Client: What is the target, and where does the binder sit?

Consultant: It is small ribosomal subunit protein bS20 from Finegoldia magna. The binder, a nanobody, sits against a helical surface mixing polar and hydrophobic side chains. All structures and effects on binding here are computed estimates, not measurements.

Client: Here is the target: MANIKSAIKRIDVTKLETARNKSKKSAIKTFIKKFEAAIEKNDKEDATKLFNLATKKIDQAASKNTISKNSAAKKISRMAKELNKLA

And the starting nanobody: EVQLVESGGGTVQPGGSLRLSCEVSGTGFTIIAMGWDRQAPGKQRELVATIYPGGYKKYADSVKGRFAISRDKDKNTVYLEMNNLKPEDTAVYYCDVRTVPRRGDEMYYSWGQGTQVTVSS

A model of the two together, with the target as the first chain:
Amino acid sequence: MANIKSAIKRIDVTKLETARNKSKKSAIKTFIKKFEAAIEKNDKEDATKLFNLATKKIDQAASKNTISKNSAAKKISRMAKELNKLA
Amino acid sequence: EVQLVESGGGTVQPGGSLRLSCEVSGTGFTIIAMGWDRQAPGKQRELVATIYPGGYKKYADSVKGRFAISRDKDKNTVYLEMNNLKPEDTAVYYCDVRTVPRRGDEMYYSWGQGTQVTVSS
């Protein structure tokens, strides 16, 4: 297994991070839901835009340990597979 | 398994430009991010740039506006255009890829042997 790079410099504001974590998870769910709707409509342009917005939020959440890196990877992988199926 | 072939390194003068290339090959996985790390002598490896499958790009603050990451969507090749190079950009540059196996859900990082970039003053 390849080494996971994790050298991130942080400011420790743990209490504020708990409130922000809930907000970030909700935004992620919202973009994923909209992405799935765009996939259902076969709207590749909208699906790509929503995938990028979701990916940005997921990456930011993983960087701040709001979600695990494996959870982030799973979400991105699923959406990438779905987007690749569109013509 | 993931295989990575980096190229494009070299020696340039300050203000010069280089283009790094990395070809990613293999089967049985979904690529969820591609990018570049670098490591200068005596320093920790740092993330330089990442590109995600939908085109979202992320850069280290020290290279924003000077470096550009891109991907050939028909090939698994990632590029790093490095402009206005400075002596502090001197490092070994590693292509990296993040994958999830199609029959699993664990993320794996892989990277190559690296390519040397030297910006001599």

Numbering runs sequentially along each chain, not by an antibody scheme. What does changing the binder's Tyr109 to Trp do?

Consultant: The variant scores level with the start, which remains the working design. Neither ring at this CDR3 position keeps steady contact with the target.

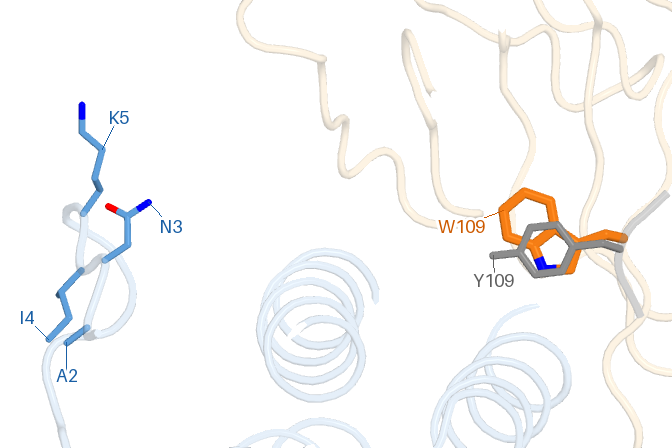
Tyr109 to Trp, with the old side chain gray, the new one orange and target residues Ala2, Asn3, Ile4 and Lys5 blue. Dashes in these pictures mark polar contacts in a single prediction; the text goes by what most predictions agree on, which may be fewer bonds.

Client: What about Ile32 to Val with Asp105 to Gly?

Consultant: The pair is predicted to boost binding greatly and becomes the working design. In CDR1, Val32 rests on the target's Ala73, Ile76 and Ser77, as Ile did. In CDR3, Gly105 gives up a salt bridge to target Lys74 and only grazes it and Asn70. The binder's Pro53 gains contact with Ile76. Smaller side chains may let the loops settle better, but neither substitution can be credited alone.

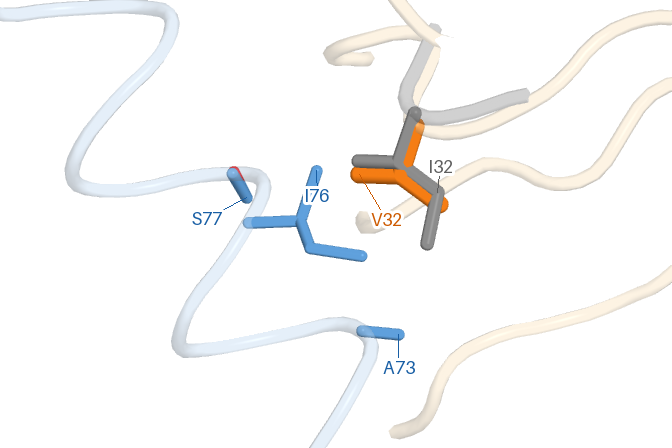
Ile32 to Val beside target Ala73, Ile76 and Ser77.

Client: And Tyr52 to Phe plus Glu106 to Asp?

Consultant: This variant comes out ahead in the prediction, and both substitutions carry forward. Phe52, in CDR2, still lies against target Thr55, Asp59 and Ile76, without Tyr's hydrogen bond to Asp59. Where Glu106 simply leaned on target Asn70, the shorter Asp adds a hydrogen bond to it and a salt bridge to Lys74. The binder's Pro53 loses its packing on Ala80, and Tyr56 its packing on Asn52. Either substitution could account for the gain.

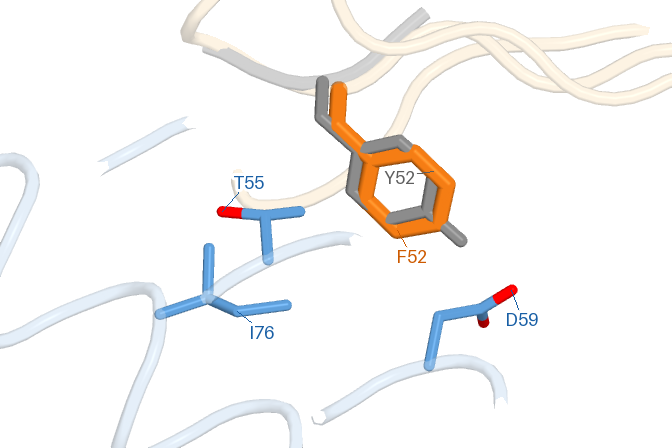
Tyr52 to Phe beside target Thr55, Asp59 and Ile76.

Client: How does Tyr109 to His fare?

Consultant: It outperforms the working design in silico and replaces it. Tyr109 was brushing target Lys69, while His has no lasting contact. The binder's Tyr56 settles back onto Asn52, and its Met107 leaves Lys69. These shifts don't clearly explain the improvement.

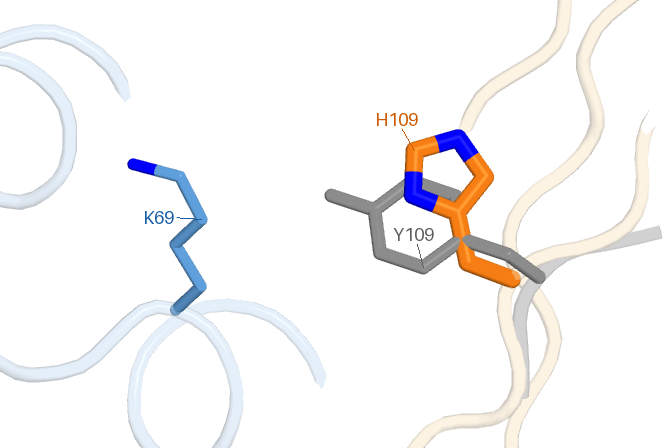
Tyr109 to His with target Lys69.

Client: What happens with Gly54 to Tyr?

Consultant: It is predicted to destabilize the complex severely, so Gly stays. This CDR2 glycine hydrogen-bonds through its backbone to target Asn52, whereas the variant has no reliable docked position. Such a close approach may leave no room for a ring.

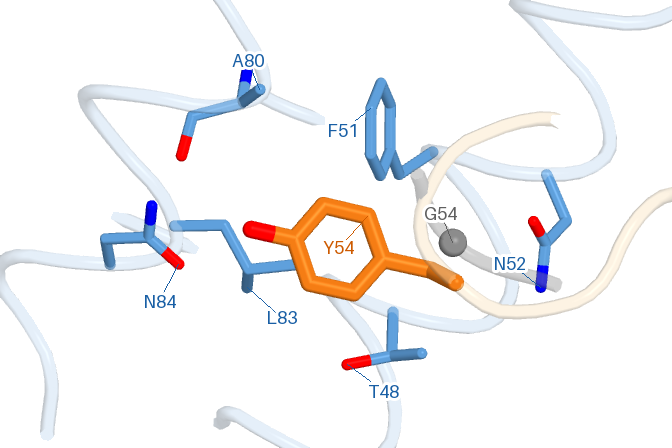
Gly54 to Tyr, laid onto the earlier design's pose, near target Thr48, Phe51 and Asn52.

Client: And Phe52 to Leu?

Consultant: Leu scores far below Phe and is dropped. The ring spans target Thr55, Asp59 and Ile76, and with Leu the binder cannot be placed confidently. Both are hydrophobic, so the flat shape probably matters.

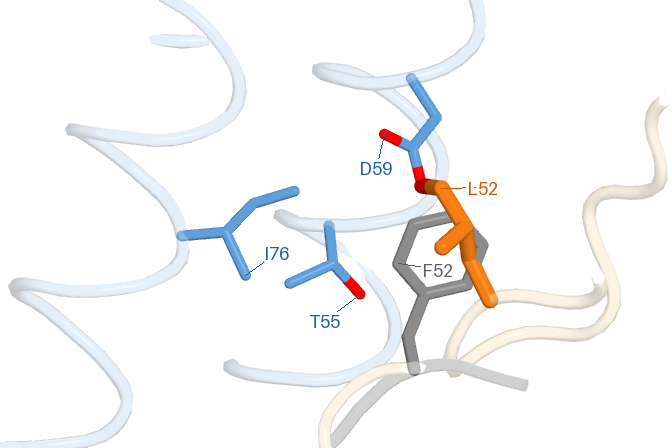
Phe52 to Leu beside target Thr55, Asp59 and Ile76.

Client: Suppose Pro53 goes to Leu and Gly105 to Glu?

Consultant: That variant comes out far behind in the prediction, and neither is kept. In the working design, Pro53 nestles against the target's hydrophobic Phe51, Ile76 and Ala80, and Gly105 skims Lys74. The variant's placement is too uncertain to read contacts from, and either substitution might be responsible.

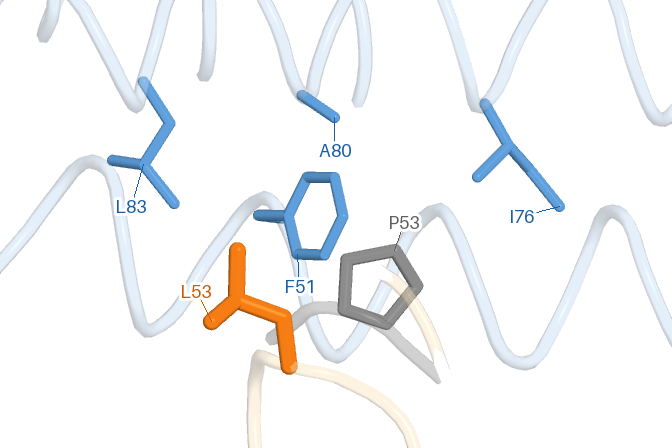
Pro53 to Leu beside target Phe51, Ile76, Ala80 and Leu83.

Client: What about Gly54 to Glu?

Consultant: A steep drop in binding is predicted, so Gly remains. No dependable arrangement replaces the one with its backbone bond to target Asn52. Since Tyr and Glu both fare poorly, limited space or a backbone shape that needs glycine seems likelier than a charge effect.

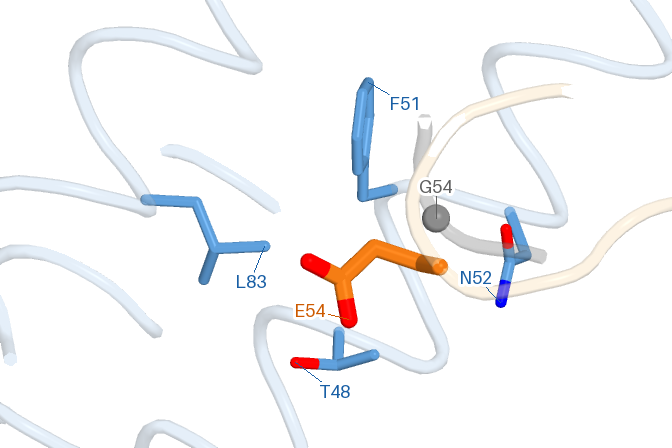
Gly54 to Glu, laid onto the earlier design's pose, near target Thr48, Phe51 and Asn52.

Client: What does Met107 to Tyr do?

Consultant: The two score about equally, and Met is retained. Tyr keeps this CDR3 residue's backbone hydrogen bond to target Asn70 and its contact with Ala73, while also lying against Lys69 and Asn70. The extra contact brings no evident gain, perhaps because the shared backbone bond matters more.

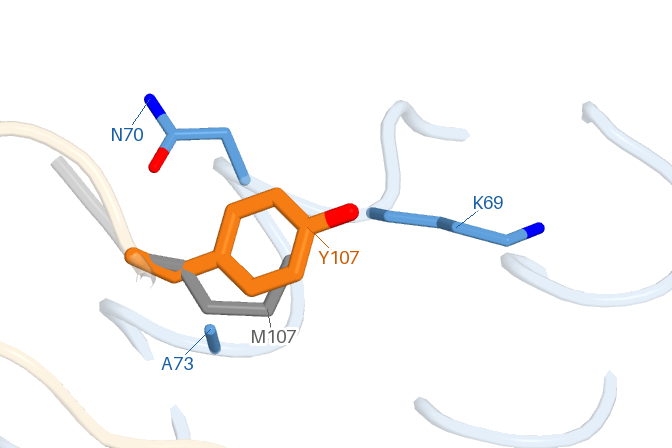
Met107 to Tyr beside target Lys69, Asn70 and Ala73.

Client: And Arg102 to Gly?

Consultant: Predicted binding is essentially unchanged, so the working design stands. Arg102, in CDR3, hardly reaches target Lys81, while Gly forms a backbone hydrogen bond to it. The long, positive side chain seems dispensable.

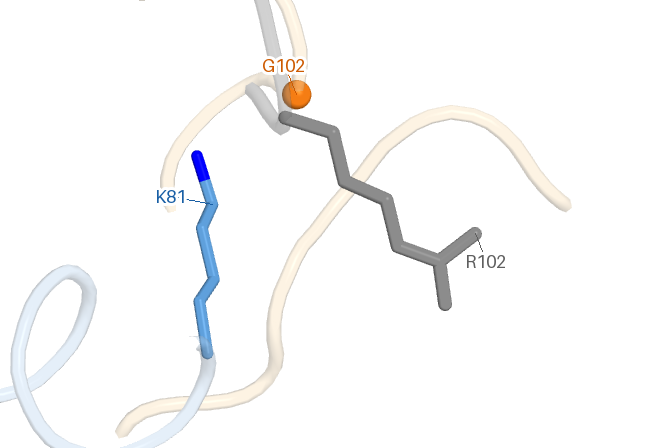
Arg102 to Gly with target Lys81.

Client: How about Gly105 to Glu by itself?

Consultant: It is predicted to diminish binding sharply and is not adopted. Gly only grazed target Lys74, but rather than pairing with that lysine, Glu lies against target Leu53 in a different binding arrangement. Glu alone is thus enough for a large loss, leaving the effect of the binder's Pro53 to Leu unknown.

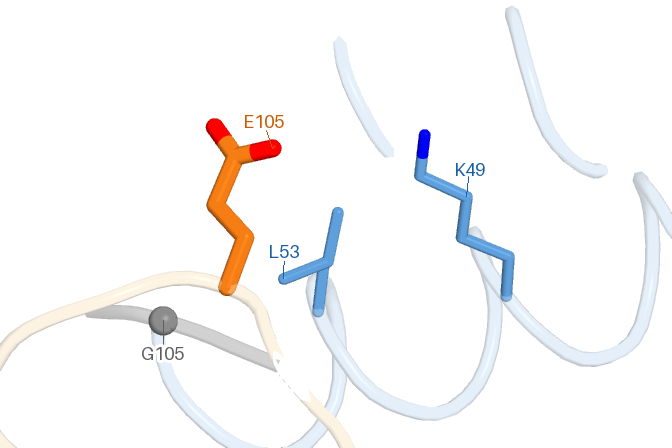
Gly105 to Glu, with the old binder laid onto the new pose, near target Lys49 and Leu53.

Client: What about Val32 to Ile together with Arg98 to Ser?

Consultant: The pair underperforms heavily in silico and is set aside. Ile32 meets the same target residues as Val: Ala73, Ile76 and Ser77. In CDR3, Ser98 loses Arg's faint contact with target Asp59. Crowding at 32 or lost charge attraction at 98 is possible, but the contacts don't settle it.

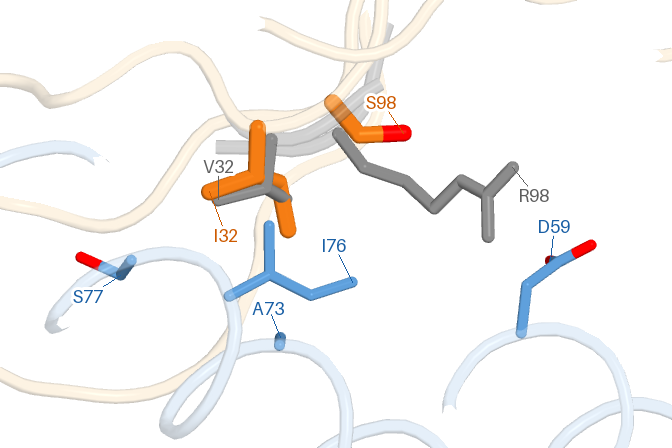
Val32 to Ile and Arg98 to Ser with target Asp59, Ala73, Ile76 and Ser77.

Client: And Asp106 to Ser?

Consultant: Ser comes out even in the prediction, and Asp stays. The hydrogen bond to target Asn70 and salt bridge to Lys74 dwindle to glancing contacts. Those bonds apparently add little, perhaps because water competes for these polar groups.

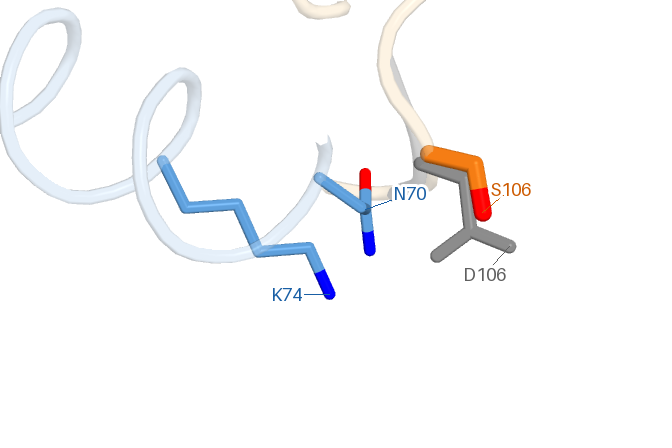
Asp106 to Ser beside target Asn70 and Lys74.

Client: What about Val32 to Pro with Arg102 to Ser?

Consultant: This variant scores far below the working design, which is retained. Val32 rested on target Ala73, Ile76 and Ser77, and Arg102 brushed Lys81; now no convincing complex emerges. Because position 102 tolerates Gly, I suspect proline distorts CDR1, though that substitution is not isolated.

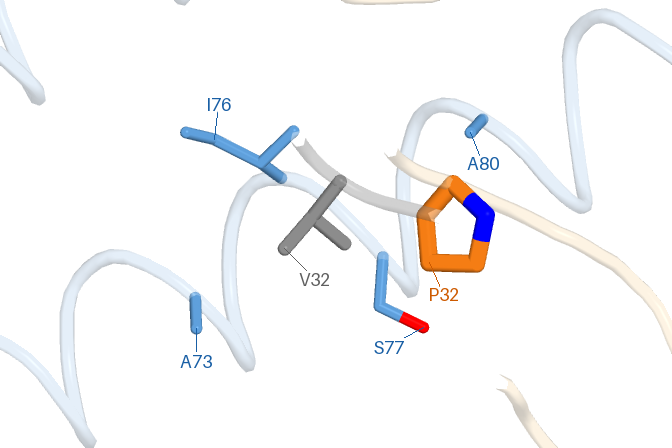
Val32 to Pro beside target Ala73, Ile76, Ser77 and Ala80.

Client: How does Phe52 to Trp fare?

Consultant: It is predicted to destabilize the complex greatly, so Phe stays. The fit against target Thr55, Asp59 and Ile76 gives way to an uncertain placement. Taken with Leu, this suggests a spot shaped for a single flat ring, as in Phe or Tyr.

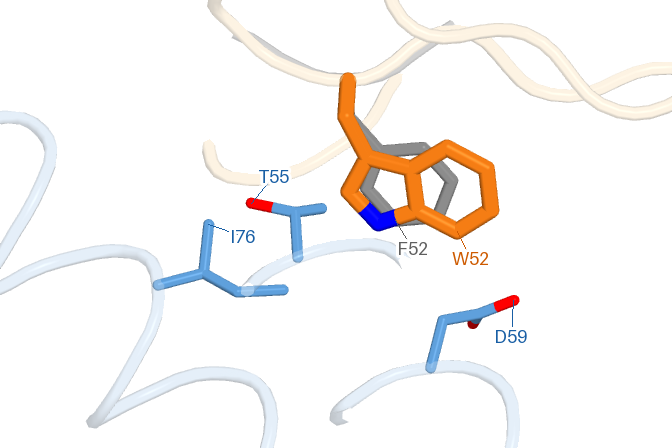
Phe52 to Trp, laid onto the earlier design's pose, near target Thr55, Asp59 and Ile76.

Client: And Asp106 to Gln?

Consultant: Gln scores on a par with Asp, which is kept. It preserves the hydrogen bond to target Asn70 but loses the packing there and the Lys74 salt bridge. As with Ser, negative charge seems optional.

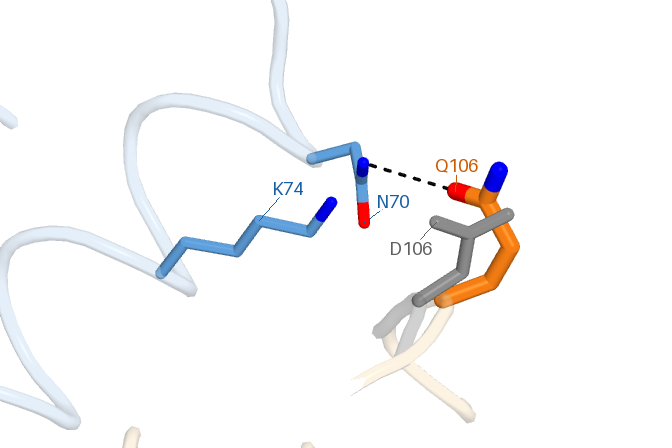
Asp106 to Gln beside target Asn70 and Lys74.

Client: Which design is best overall?

Consultant: The one combining Ile32 to Val, Tyr52 to Phe, Asp105 to Gly, Glu106 to Asp and Tyr109 to His. It scores far above the start, with a confidently predicted interface: EVQLVESGGGTVQPGGSLRLSCEVSGTGFTIVAMGWDRQAPGKQRELVATIFPGGYKKYADSVKGRFAISRDKDKNTVYLEMNNLKPEDTAVYYCDVRTVPRRGGDMYHSWGQGTQVTVSS

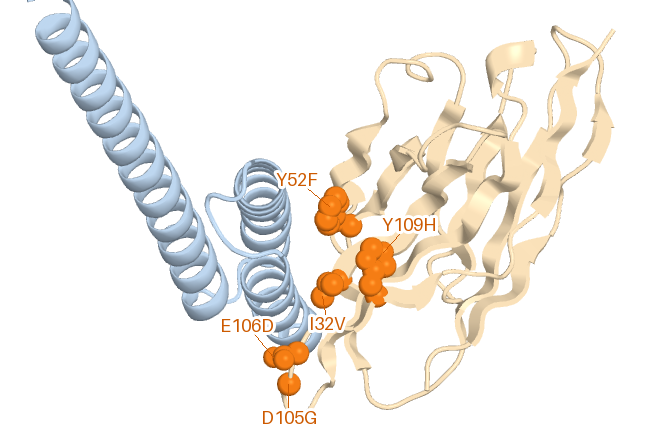
The final complex, with the target pale blue, the binder pale orange and side chains differing from the start as orange spheres.

Client: So what does this target want from a binder?

Consultant: The predictions favor a close fit around its Ile76, made by the binder's Val32, Pro53 and a single aromatic ring at 52, with Val100 against target Ala73 and Ser77. The backbone of binder residues Gly54, Gly55 and Tyr56 bonds to target Asn52, and that of Met107 to Asn70, while the binder's Lys58 pairs with Asp59.

They also favor Gly at binder positions 54 and 105 and His at 109, and allow some variety at 102, 106 and 107. They argue against Leu or Trp at 52, bulky side chains at 54 and Glu at 105. Pro or Ile at 32, Leu at 53 and Ser at 98 warrant caution, though their losses come only in pairs. Overall, predicted binding seems to depend more on shape than on extra salt bridges.